A nanobody against a glutaredoxin domain-containing protein

The starting design was a nanobody that sat against a helix and the following loop of a glutaredoxin domain-containing protein from Candidatus Thiodiazotropha taylori. All structures and binding effects described here were computed with a model, not measured.

Target sequence: MKKIIFLLLISYGAFQWYTASYGEHSGEQTKTPNKLIMYSLTTCGYCKQKVKQLNKENIKFTEYFIDTDKDKMDELNSKLINAGFKPQRYGTPIFDVHGVMLPNNPDMSLIKARLNKEHL

Starting nanobody sequence: EVQLVESGGGLVQPGGSLRLSCAASGFTFSSAIMAWFRQAPGKEREGVSGILISSGSTYYADSVKGRFTISSDNAKNTVYLQMNSLRPEDTAVYYCARLDSLITGGGPSDDFDYWGKGTLVTVSS

Numbering runs sequentially along each chain rather than following an antibody scheme. The binder's CDR2 lay along the target helix at Asn77 to Asn82 and reached the loop at Gly84 to Pro87. CDR3 placed Leu102 and Ile103 against largely hydrophobic target residues, formed backbone hydrogen bonds with target Arg89 and Tyr90, and made salt bridges to that arginine.

The first mutant was L102Y. Binder Leu102 had packed against target Asn77, Leu80, Ile81 and Pro87, with a backbone hydrogen bond to Tyr90. The edit was predicted to be tolerated, with no real change, and was not kept. Tyrosine preserved those contacts and added packing on Tyr90, but losses elsewhere, including a salt bridge from binder Asp100, may have offset this.

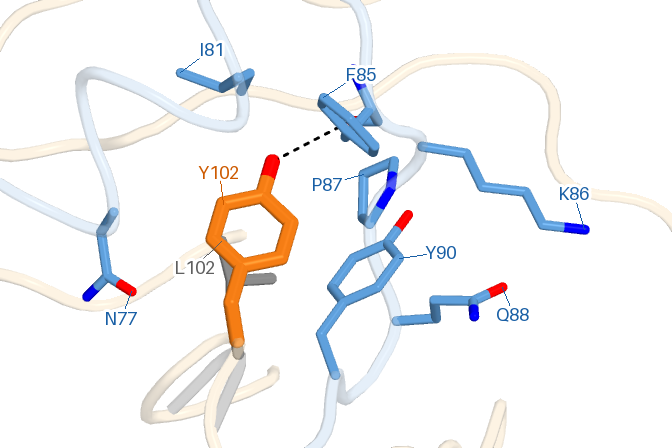
L102Y near target Asn77, Ile81, Pro87 and Tyr90, with the old side chain gray, the new one orange and target residues blue. These views use one predicted model apiece and draw its polar contacts as dashes; the text goes by what most predictions agree on, which may be fewer bonds.

L52S changed a CDR2 leucine that rested on Asn77 and Ser78 of the target helix. This mutant ranked worse than the start, and the model could not place it reliably. The leucine's packing may have mattered in this setting, but there were no dependable contacts to confirm that.

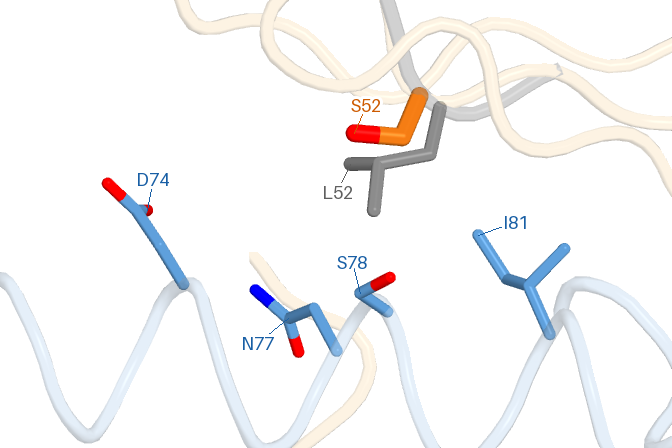
L52S beside target Asp74, Asn77, Ser78 and Ile81.

F112Y added a hydroxyl to a CDR3 ring that lay against target Pro87. It came out far ahead in the prediction and became the best design so far. Tyr112 kept the packing and hydrogen-bonded to the proline's backbone, while binder Ser55, Asp110 and Asp111 gained contacts. The hydroxyl probably helped this design settle against the target loop.

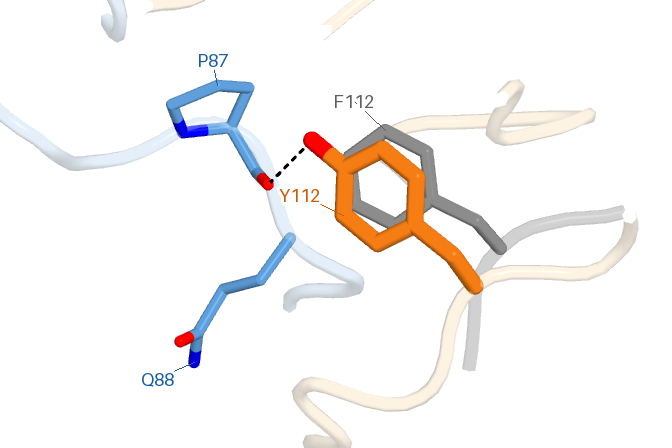
F112Y with target Pro87 and Gln88.

In S57R/L102I, the serine had touched target Ile81 and hydrogen-bonded to Asn82, and the leucine had sat between the target's helix and loop. The pair was predicted to be severely damaging, leaving no trustworthy binding arrangement. Arginine may have been too large, or isoleucine's branching may have crowded the backbone pairing with target Tyr90; the two effects could not be separated.

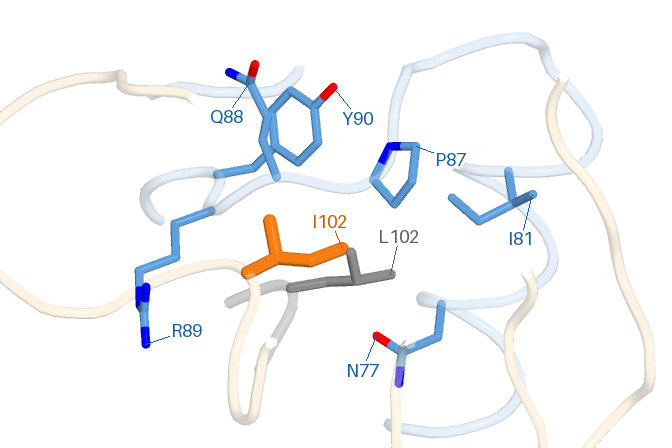
L102I laid onto the earlier design's pose, among target Asn77, Ile81, Pro87 and Tyr90.

S57D/S109D replaced the same CDR2 serine along with a CDR3 serine whose backbone bonded to target Arg89. Predicted to boost binding, it took over as the best design so far. Asp57 hydrogen-bonded to both Ser78 and Asn82 on the target, and Asp109 added packing and a salt bridge with Arg89. Either could have helped, since carboxylates suit hydrogen-bond donors and positive charges alike.

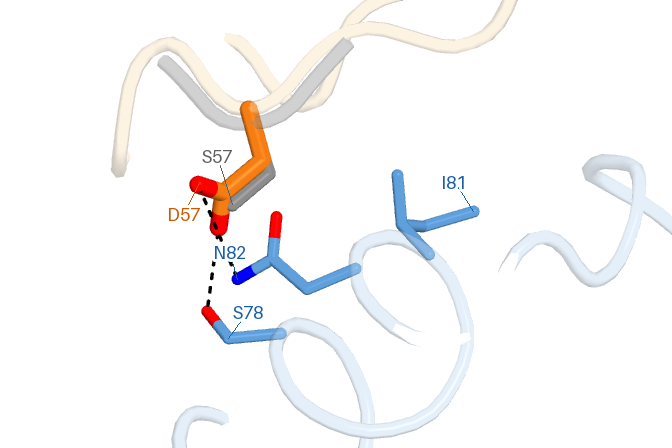
S57D next to target Ser78, Ile81 and Asn82.

T104L/P108Q came next. Binder Thr104 had packed on target Arg89 and paired its backbone with Tyr90 and Thr92, while binder Pro108 touched the target's Asn104. The mutant ranked far worse and gave no reliable complex. Removing the proline may have loosened CDR3, though the leucine could also have been responsible.

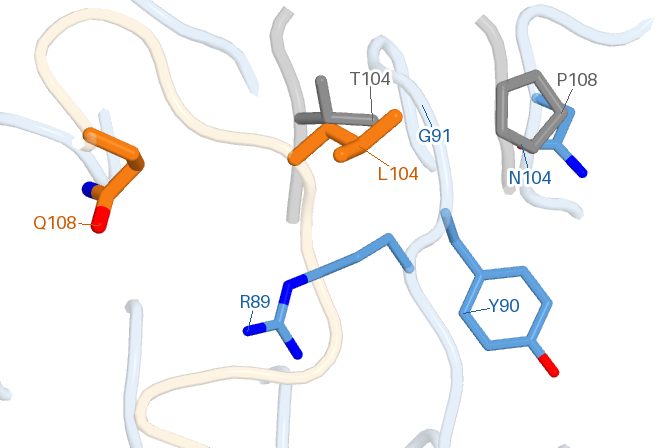
T104L/P108Q with target Arg89, Tyr90, Gly91 and Asn104.

D109T exchanged the aspartate that packed against target Arg89 and formed a salt bridge with it. The result was predicted to bind worse. Threonine retained only the backbone hydrogen bond, and a renewed salt bridge from binder Asp100 apparently did not compensate. This suggested that an acid was useful at position 109.

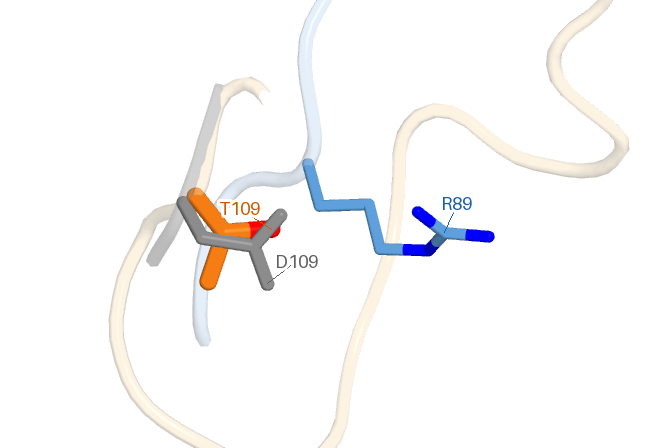
D109T beside target Arg89.

L102D put an acid in place of the leucine contacting target Asn77, Ile81 and Pro87. It fell far behind in the prediction, with no convincing placement on the target. Since leucine and tyrosine both fitted here, the likely cost was burying a charge against a mostly nonpolar surface.

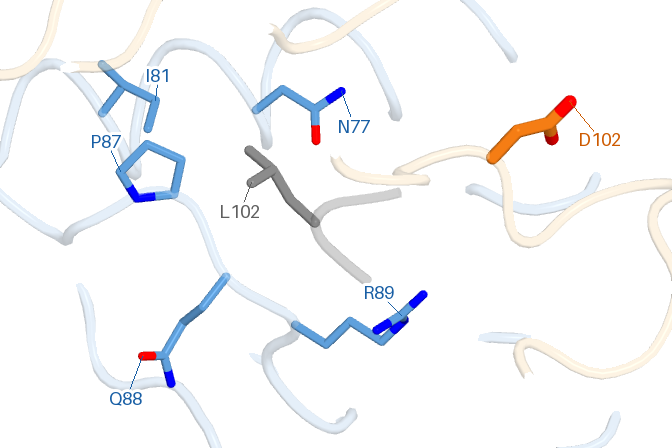
L102D superimposed on the earlier design's pose, near target Asn77, Ile81 and Pro87.

G50M/T104M altered a glycine that only grazed target Pro87 and the threonine lying along target Arg89 to Thr92. The combination was predicted to be advantageous and became the best design so far. Met50 packed on target Ile81 and Pro87, and binder Ile33 and framework Phe37 joined the interface, while Met104 kept just the backbone bond to Tyr90. Filling the space beside the glycine was a plausible benefit, although neither edit was tested alone.

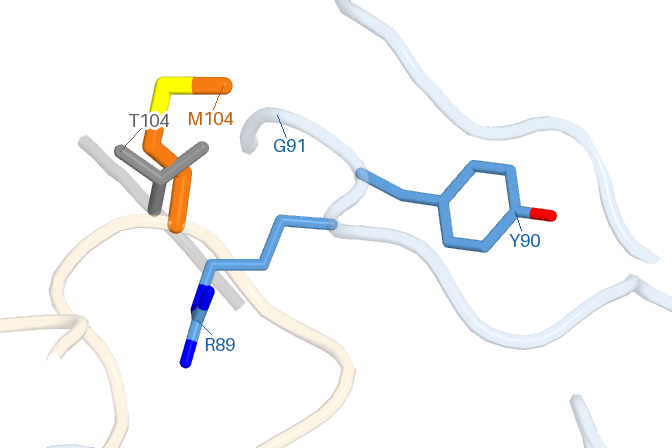
T104M alongside target Arg89, Tyr90 and Gly91.

D57S/Y112F reversed two earlier edits. Binder Asp57 had been bonding to target Ser78 and Asn82, while Tyr112 by now only brushed Arg89. The mutant ranked about level, so both earlier edits stayed. Serine made the same hydrogen bonds as aspartate, and phenylalanine remained peripheral, suggesting that neither the charge at 57 nor the hydroxyl at 112 was essential in this design.

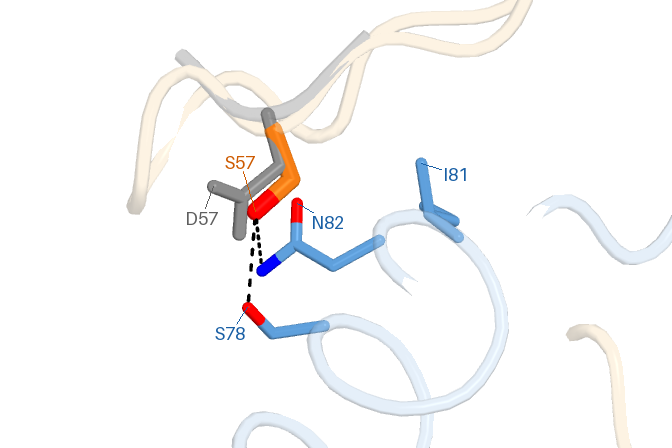
D57S with target Ser78, Ile81 and Asn82.

Y59R replaced the CDR2 tyrosine spread across target Gly84, Phe85, Lys86 and Pro87. It was predicted to diminish binding sharply, and no dependable pose emerged. A flexible, positive side chain was probably a poor substitute for a flat ring on a loop that already carried a lysine.

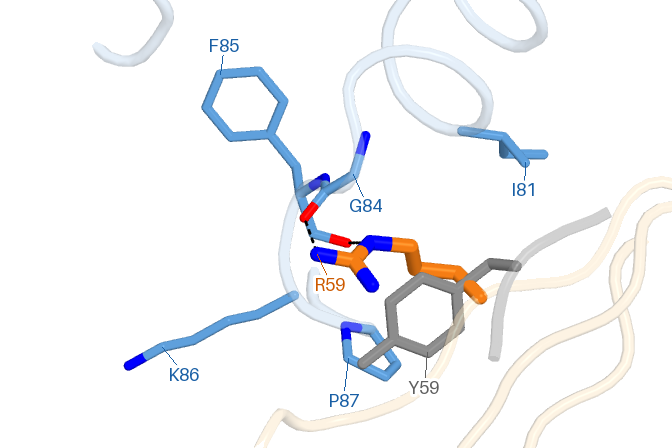
Y59R by target Ile81 and Gly84 to Pro87.

L52G/L99F changed two binder leucines, the first on target Asn77, Ser78 and Ile81, the second on Pro87. Predicted binding was essentially unchanged, and the pair was not adopted. Gly52 nearly lost touch with the helix, whereas Phe99 extended across target Pro87, Gln88 and Arg89. The ring, or the previously added Met50, may have covered a loss of packing that L52S could not absorb.

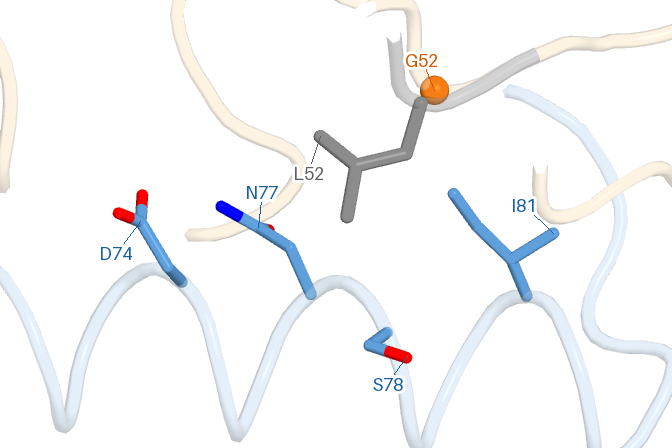
L52G near target Asp74, Asn77, Ser78 and Ile81.

In M104T/G107N, the methionine had bonded through its backbone to target Tyr90, and the glycine had scarcely reached Met73. This mutant came out behind in the prediction. Both new residues made the same contacts as the old, so those did not explain the drop. Binder Leu52 and Asp111 each lost some packing, hinting at a small shift in fit.

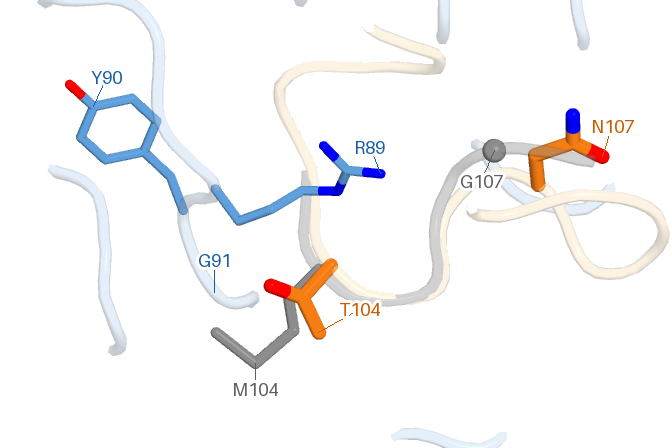
M104T/G107N with target Arg89, Tyr90 and Gly91.

L99V/G106W shortened the leucine on target Pro87 and enlarged a glycine at the edge of target Leu41 and Met73. The model predicted much worse binding and found no reliable fit. Tryptophan may have lacked room or disturbed the glycine-rich turn, though valine's shorter reach could have contributed.

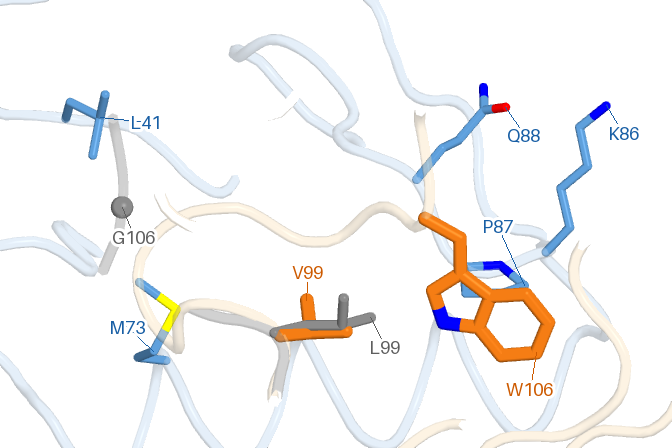
L99V/G106W laid onto the earlier design's pose, near target Leu41, Met73 and Pro87.

M104L/D111Y replaced the methionine paired with target Tyr90 and an aspartate that held Arg89 through packing, a backbone hydrogen bond and a salt bridge. It ranked far worse. Leu104 gained packing on target Arg89 to Gly91, but Tyr111 hardly met the arginine. The lost salt bridge was a likely cause, although Leu104 had now appeared in two poorly ranked mutants and could not be cleared.

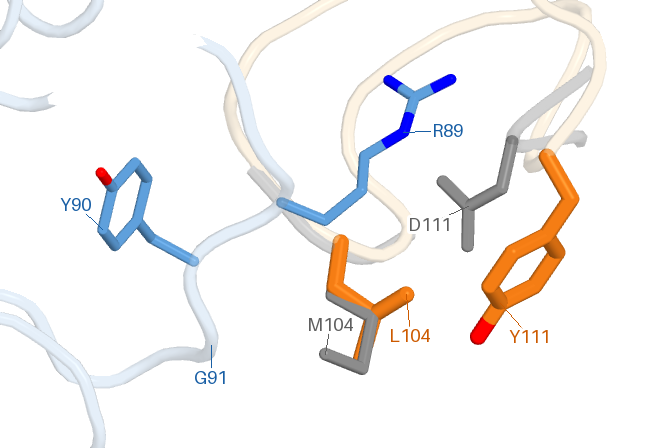
M104L/D111Y beside target Arg89, Tyr90 and Gly91.

The best design overall carried G50M/S57D/T104M/S109D/F112Y. It ranked far better than the start and had a confidently predicted interface.

Final nanobody sequence: EVQLVESGGGLVQPGGSLRLSCAASGFTFSSAIMAWFRQAPGKEREGVSMILISSGDTYYADSVKGRFTISSDNAKNTVYLQMNSLRPEDTAVYYCARLDSLIMGGGPDDDYDYWGKGTLVTVSS

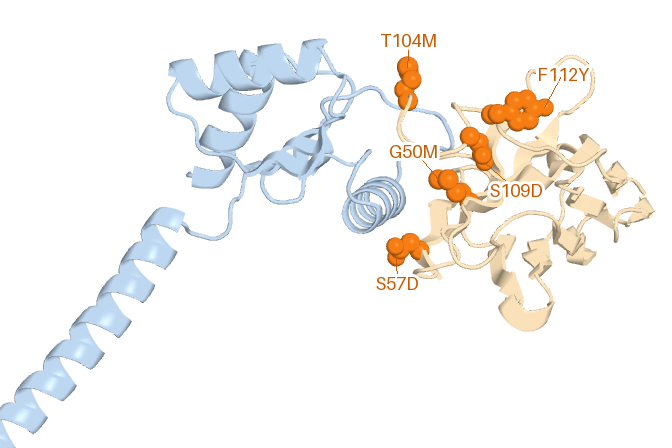
The final complex, with the target pale blue, the binder pale orange and side chains that differ from the start as orange spheres.

Overall, the predictions favored nonpolar cover for target Leu80, Ile81 and Pro87, supplied by binder Met50, Leu102 and Ile103, with aromatic Tyr59 across the loop. Backbone bonds from positions 102 and 104 held target Tyr90, and either serine or aspartate at 57 satisfied target Ser78 and Asn82. Acids were favored around target Arg89: binder Asp111 and Asp113 made the final salt bridges, while Asp109 had helped earlier, as had Tyr112 against Pro87. The predictions argued against an acid at 102, arginine at 59 and stripping acids from around Arg89. Less certainly, they also disfavored leucine at 104, shrinking Leu52 without added packing elsewhere, and replacing the CDR3 glycines or proline at 106 to 108.